The target is an Asp23/Gls24 family envelope stress response protein from Mitsuokella.

Target sequence: MDAIRDLVNRTVGLIGGVRDTKSHITMQKAKDGAAISVSLRLIIGQEKNVAALSETVSARVREQLAQTLGLTDVPIYVKIVGITDAAPIRKHRVV

Starting minibinder: SIKKAIRFLKENPGELEFILFVAARLIKKEKGDKAKKLYKELKKAVKKGDVKEAIKILEKIEAA

Predicted structure:
């Protein structure tokens, strides 16, 4: 089980307007240490301000990585891969 | 500070390889040559999958 992927998915899943999240964490050796980045593919509801939602998602993930691991300056890439008007049947609404 | 990464590893021992990458990044940012030598020992412990040894080495790196 990838505990860090689960942490990211839970963090994003609590944000209003996010209906589904898939995360990928990239780790590569680099000459001067390690390159770590997070890519998020989101399905969102019908939002009037998609850019603001994307920025909120990025900020919350960045904050969580700093708070949980002490990692700063991690690139967070957000891609909206779908928009749905279906009623939320996922448990996001109840929390 | 790598205290948070140490706590995360203690709570999630299966994340040993991920924590090696986290340590590498934090050492470059925050630590000097002594910690970099300990990183070589950390890599060996991670290669063996020895979580207890990796935690001990990480605690030494934090103190350095």
């Amino acid at each position: 089980m990838d505990a860090i992927r689960d942490l990211v998915n839970r963090t994003v899943g609590l944000i209003g307007g996010v209906r589904d999240t898939k995360s990928h964490i990239t780790m590569q050796k680099a000459k001067d240490g390690a390159a770590i980045s997070v890519s998020l593919r989101l399905i969102i509801g019908q939002e009037k301000n998609v850019a603001a939602l994307s920025e909120t998602v990025s900020a919350r993930v960045r904050e969580q990585l700093a708070q949980t691991l002490g990692l700063t300056d991690v690139p967070i890439y957000v891609k909206i891969v779908g928009i749905t008007d279906a009623a939320p049947i996922r448990k996001h609404r109840v929390v | 500070s790598i205290k948070k990464a140490i706590r995360f590893l203690k709570e999630n021992p299966g994340e040993l390889e991920f924590i090696l990458f986290v340590a590498a990044r934090l050492i470059k940012k925050e630590k000097g040559d002594k910690a970099k030598k300990l990183y070589k020992e950390l890599k060996k412990a991670v290669k063996k999958g020895d979580v207890k040894e990796a935690i001990k080495i990480l605690e030494k790196i934090e103190a350095a």

Every structure and binding outcome here is a computed prediction, with no affinity measurement behind it.

The first variant is Leu26Arg + Lys28Ala, both in the binder's second helix. Leu26 grazes target Leu69 and Gly70, while Lys28 forms a salt bridge with target Asp32 and a hydrogen bond to its backbone. Predicted affinity falls sharply, and the model finds no reliable binding arrangement. Adding charge beside a hydrophobic patch, removing the salt bridge, or both could be responsible.

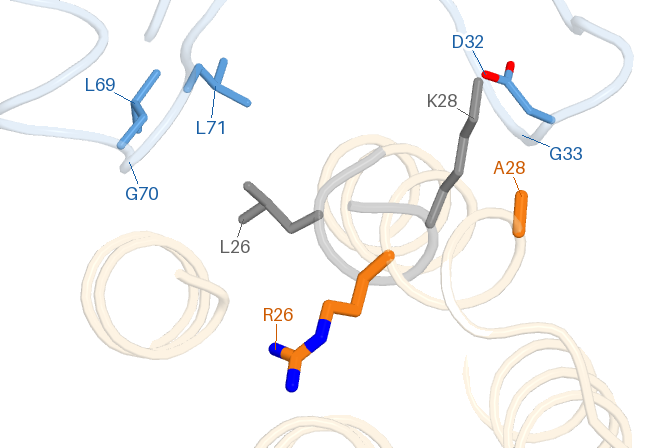
Leu26Arg + Lys28Ala near target Asp32, Leu69 and Gly70, with old side chains in gray, new ones in orange and target residues in blue. Dashes in these pictures mark polar contacts in a single prediction; some don't hold up in repeat predictions, and the text doesn't count them.

Phe18His + Leu26Phe alters the same helix. Phe18 sits against target Ile4, Met27 and Leu69, with Leu26 at the fringe of the interface. This variant is far less likely to bind, by the model, and cannot be placed with confidence. Polar histidine may suit those greasy neighbors poorly, though the added bulk at position 26 could also matter.

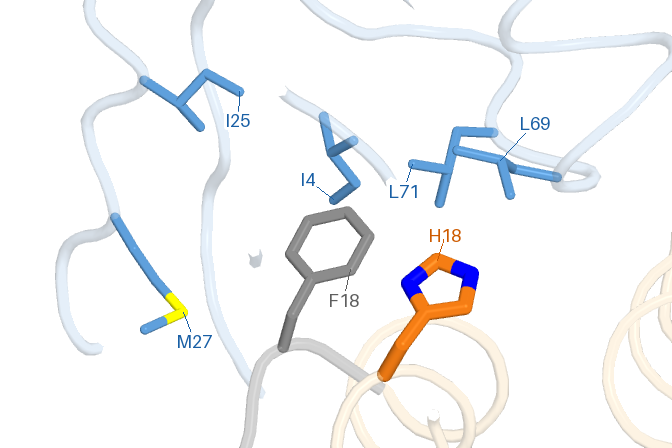
Phe18His among target Ile4, Met27 and Leu69.

In Asn12Glu + Lys28His, the binder changes a loop residue resting on target Ala3 and the lysine paired with target Asp32. Predicted affinity is lower. Glu12 still touches Ala3, and His28 keeps the backbone hydrogen bond and reaches target Gly33. The salt bridge is gone, a plausible cost that cannot be separated from the loop's new negative charge.

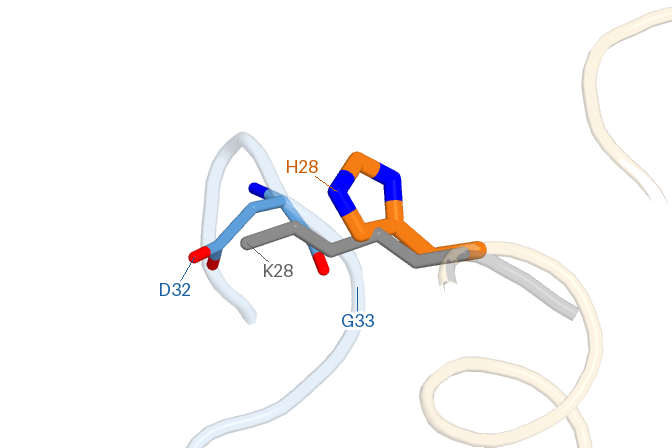
Lys28His beside target Asp32 and Gly33.

Ala5Pro + Phe21Val spans the first two helices. Ala5 brushes target Leu69, and Phe21 lies across target Met27, Gln28, Lys29 and Ala34. The variant is predicted to bind more tightly and becomes the baseline. Pro5 remains peripheral, while Val21 meets target Ala34, Ala35, Ile36 and Leu71, and binder Glu17 gains a salt bridge to target Lys29. The smaller valine may let the helix settle against a more hydrophobic surface, although proline could share the credit.

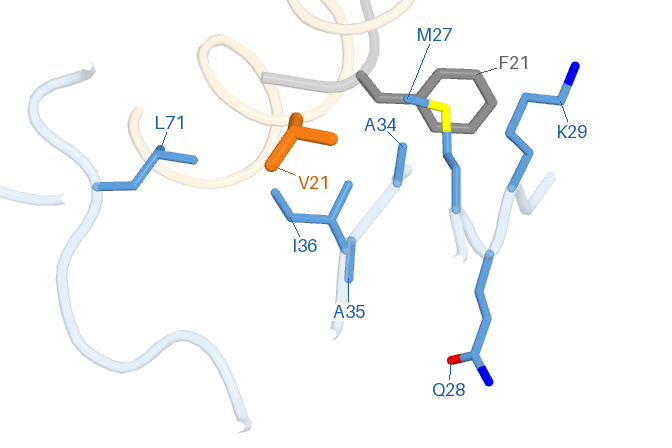
Phe21Val with target Met27, Lys29, Ala34, Ile36 and Leu71.

Phe18Met replaces a ring that now touches target Ile4, Leu69 and Leu71. Predicted affinity is about the same, so the baseline keeps phenylalanine. Met18 retains only Leu69, while binder Phe8 picks up target Thr68. A flexible hydrophobic side chain seems able to stand in for the aromatic one.

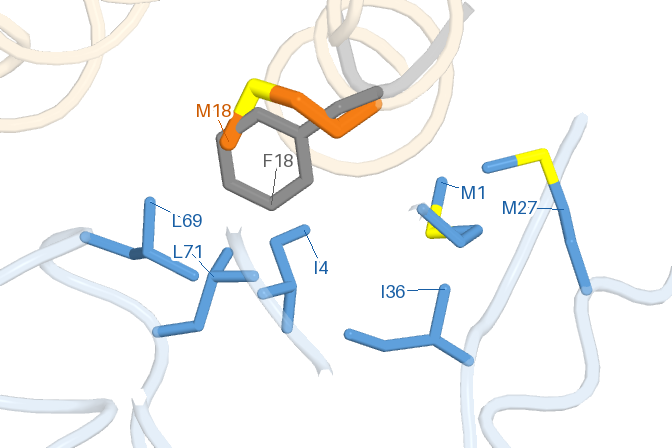
Phe18Met among target Ile4, Leu69 and Leu71.

Phe18Lys + Leu20Lys changes that ring along with a nearby leucine that skims target Lys29 and Ala34. The pair is computed to be strongly unfavorable, leaving no dependable complex. Burying a charge among the hydrophobic neighbors of position 18 is a likely problem, but Lys20 may contribute.

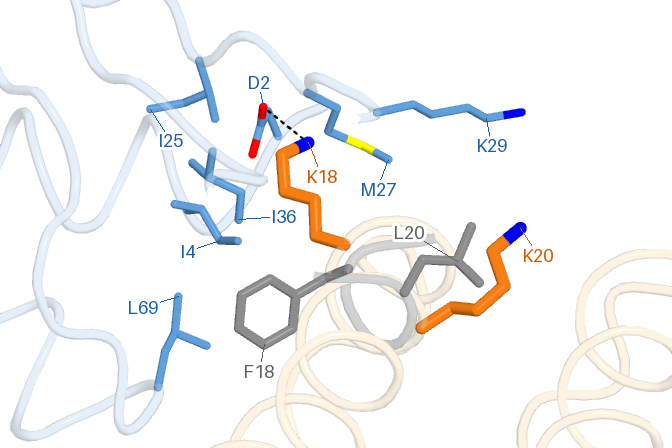
Phe18Lys + Leu20Lys near target Ile4, Met27, Lys29 and Leu69.

Next comes Phe8His + Lys43Asn. In the first helix, Phe8 presses against target Ala3, Ile4 and Leu69; in the third, Lys43 hydrogen-bonds to the backbone of target Lys31. Predicted affinity is much lower. His8 keeps Ile4 and Leu69 but loses Ala3, Asn43 makes no lasting contact, and binder Glu17 loses its salt bridge. Poorer hydrophobic packing and lost polar links may both count.

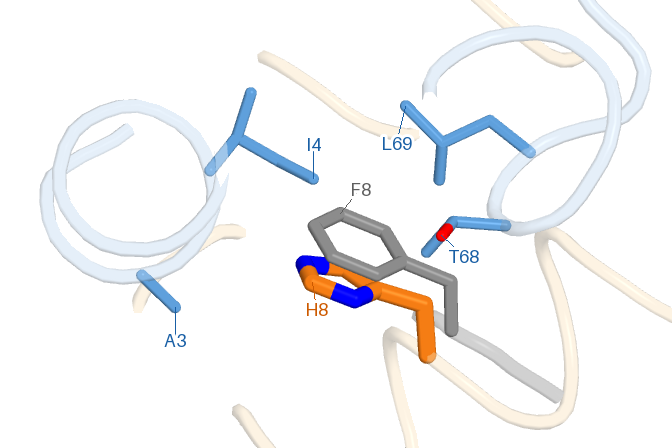
Phe8His against target Ala3, Ile4, Thr68 and Leu69.

Ala24Ile enlarges a second-helix residue that rests on target Gly33. The variant is predicted to bind more weakly. Despite its size, Ile24 has no consistent partner, and binder Phe18 loses target Leu71. The branched side chain may be too bulky for a close approach to the target's loop.

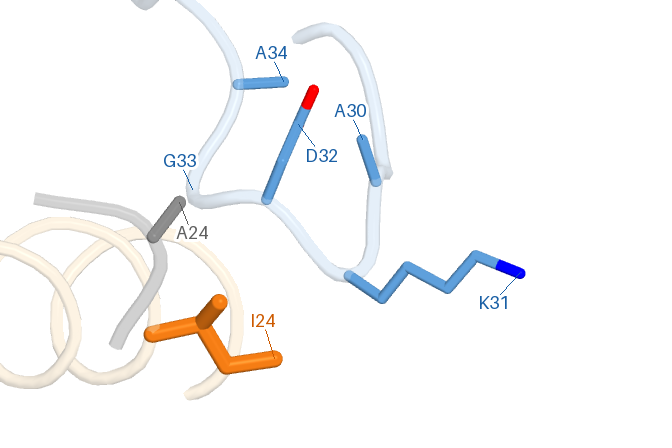
Ala24Ile beside the target stretch from Ala30 to Ala34.

Ala24Lys puts a long, flexible, charged side chain at the same spot by target Gly33. Predicted affinity falls. Lys24 does not hold on to the target, and binder Glu17 parts from target Met27 and Lys29. Since two chemically different replacements fare alike, alanine's small size is probably what matters.

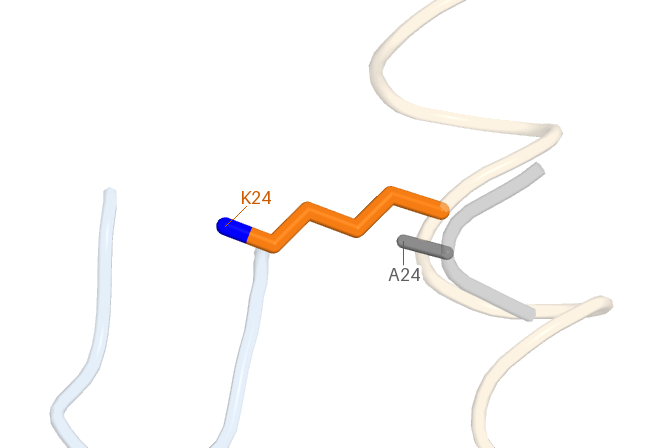
Ala24Lys, with the old binder overlaid on the new pose.

Tyr39His changes a third-helix ring that leans on target Asp32 and Gly33. This variant is less likely to bind, by the model. His39 has no persistent target contact, and the binder's Glu17 salt bridge again disappears. The shorter ring may be unable to support the loop as tyrosine does.

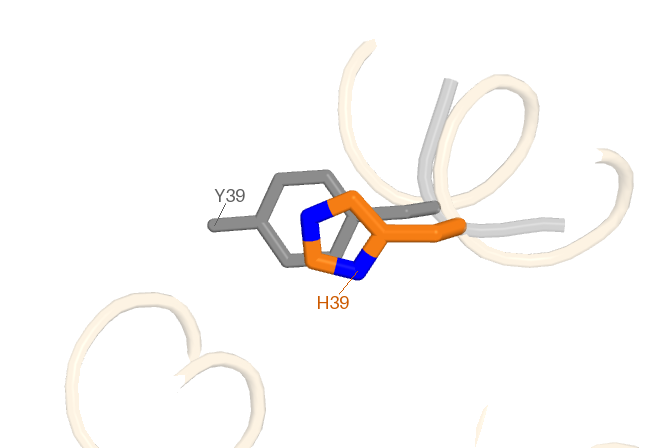
Tyr39His, with the old binder superimposed on the new pose.

Pro5Arg + Arg25Lys replaces the proline at the edge of target Leu69 and a second-helix arginine that lies on target Leu71 and hydrogen-bonds to the Thr72 backbone. Predicted affinity falls steeply. With no trustworthy bound structure, the contacts cannot explain why. A large charged residue near Leu69 could interfere, or lysine could cover Leu71 less well.

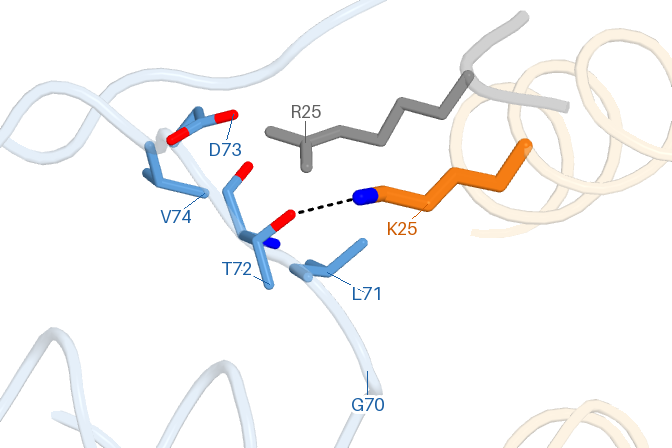
Arg25Lys near target Leu71, Thr72 and Asp73.

Lys4Gln removes a charge from the first helix, where lysine touches target Gln67 and Gly70 and hydrogen-bonds to the Gln67 backbone. The variant is predicted to bind far more weakly. Gln4 lies against target Thr68, Leu69 and Gly70 without that bond, and the whole binder shifts. Lysine's reach and charge probably suit the exposed carbonyls at the end of this target helix, helping to fix the binder's position.

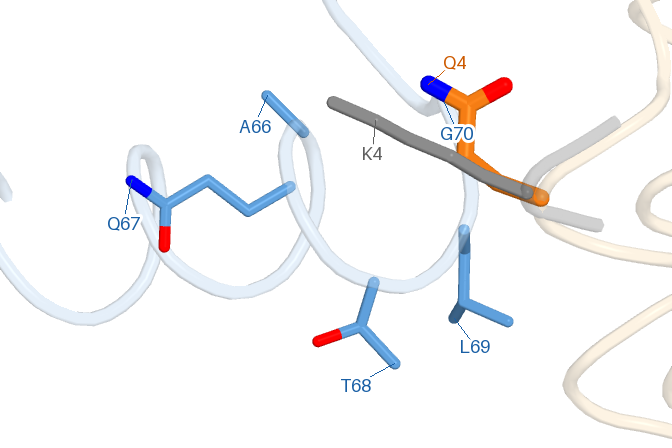
Lys4Gln beside the target stretch from Ala66 to Gly70.

Glu15Ala trims a binder loop residue that hydrogen-bonds to the backbone of target Met1, Asp2 and Ala3. The mutation is computed to be unfavorable. Ala15 merely brushes Met1, and the likely cost is the missing carboxylate, since a methyl group cannot accept hydrogen bonds.

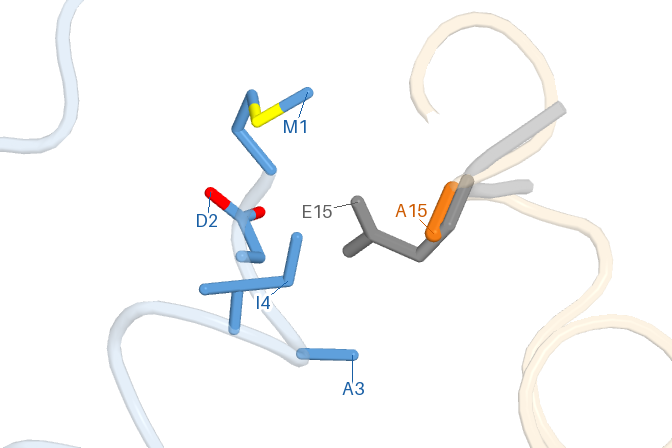
Glu15Ala near target Met1, Asp2, Ala3 and Ile4.

Lys4Met + Phe8Leu swaps both the lysine bonded to target Gln67 and the ring on target Ala3, Ile4 and Leu69. The variant is much less likely to bind, by the model, and no convincing complex emerges. Methionine cannot supply lysine's hydrogen bond, and leucine offers less surface than phenylalanine; either loss might be decisive.

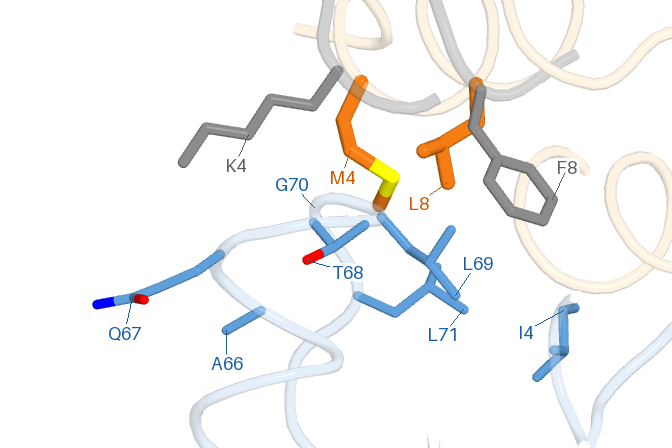
Lys4Met + Phe8Leu overlaid on the earlier design's pose, near target Ile4, Gln67 and Leu69.

Phe8Met + Arg25Gly changes that same ring and the arginine contacting target Leu71 and Thr72. Predicted affinity is far lower, and the binder's placement is uncertain. Glycine leaves no side chain to cover Leu71 and tends to loosen helices, while methionine may fit less well than the ring. Their effects cannot be told apart.

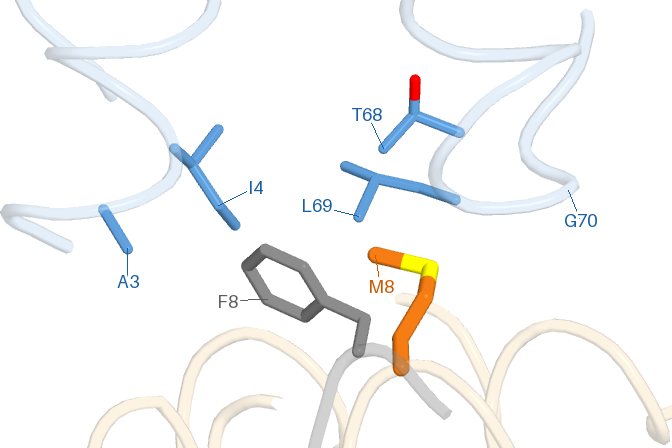
Phe8Met overlaid on the earlier design's pose, near target Ala3, Ile4 and Leu69.

Glu15Asp shortens, by one carbon, the acidic side chain bonded to target Met1, Asp2 and Ala3. Predicted affinity rises, and the mutation joins the baseline. Asp15 keeps those backbone hydrogen bonds and extends them to target Ile4, while binder Phe18 gains target Met1. Backbone NH groups at the start of a helix lack their usual partners, and the shorter acid appears better placed to cap them.

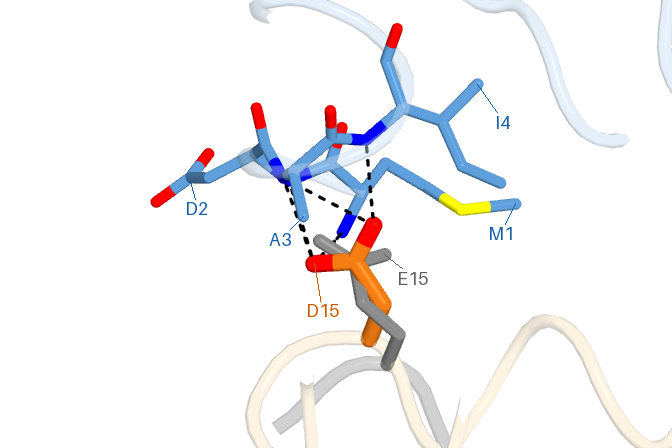
Glu15Asp near target Met1, Asp2, Ala3 and Ile4.

Glu17Ser + Leu20Ala shrinks two second-helix residues that touch target Met27, with Glu17 also forming the salt bridge to target Lys29. Predicted affinity is essentially unchanged, and the baseline stays. Neither new residue keeps a regular contact, but binder Pro5 now rests on target Leu69 and binder Phe18 reaches target Ile25. The salt bridge seems dispensable, or gains elsewhere offset its loss.

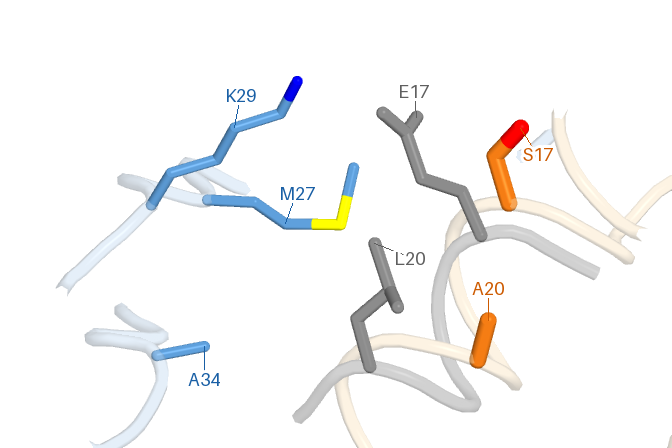
Glu17Ser + Leu20Ala with target Met27, Lys29 and Ala34.

Arg25Ile + Lys37His replaces the arginine on target Leu71 and Thr72, plus a third-helix lysine with no stable target partner. Predicted affinity is higher, and both mutations are kept. Binder Ile25 gives up the Thr72 hydrogen bond but nestles against target Ala34, Ala35, Ile36 and Leu71, while His37 stays out of the interface. Hydrophobic packing at position 25 is the likelier explanation, though neither mutation is tested alone.

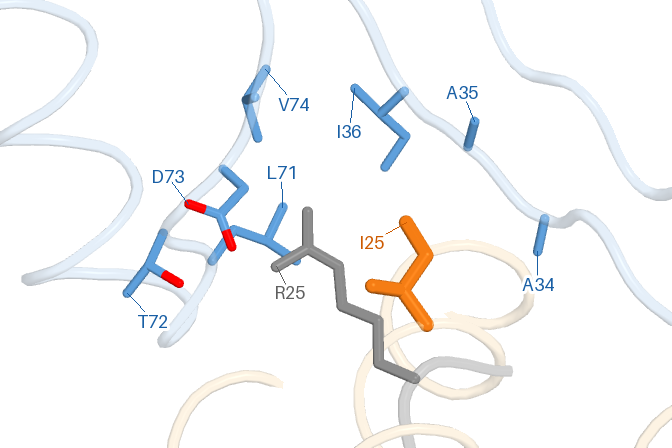
Arg25Ile among target Ala34, Ala35, Ile36, Leu71 and Thr72.

The best design overall carries Ala5Pro + Glu15Asp + Phe21Val + Arg25Ile + Lys37His. Its interface is modelled with confidence, and it is predicted to bind far more tightly than the starting minibinder.

Final sequence: SIKKPIRFLKENPGDLEFILVVAAILIKKEKGDKAKHLYKELKKAVKKGDVKEAIKILEKIEAA

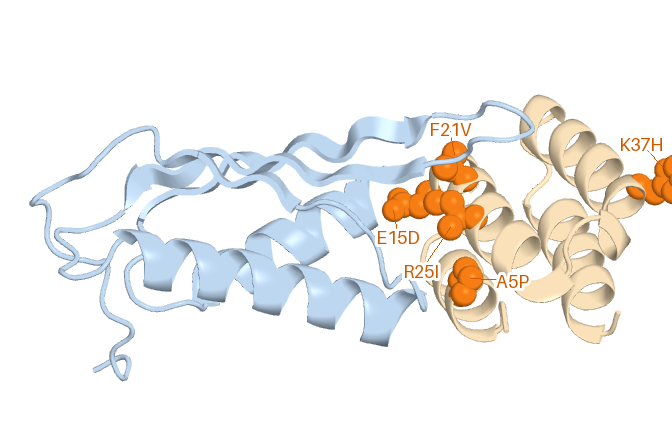
The whole final complex, with the target in pale blue, the binder in pale orange and side chains that differ from the start as orange spheres.

For this target, the predictions favor a hydrophobic face with polar anchors around it. Binder Phe8 and Phe18 cover target Ile4 and Leu69, and methionine is tolerated at position 18. Farther along the second helix, the binder's compact Val21, Val22 and Ile25 together cover target Met27, Ile36 and Leu71. The key anchors grip the target's backbone: lysine at binder position 4 holds the end of one helix, and an acid at position 15, preferably aspartate, caps the start of another. Beside the target's Asp32 and Gly33 loop, the model prefers a small alanine at binder position 24 and tyrosine over histidine at 39.

The clearest things to avoid, by these predictions, are removing either anchor and adding bulk at position 24. Polar or charged replacements for the two phenylalanines also look unfavorable, as does giving up binder Lys28, though that evidence comes only from paired mutations.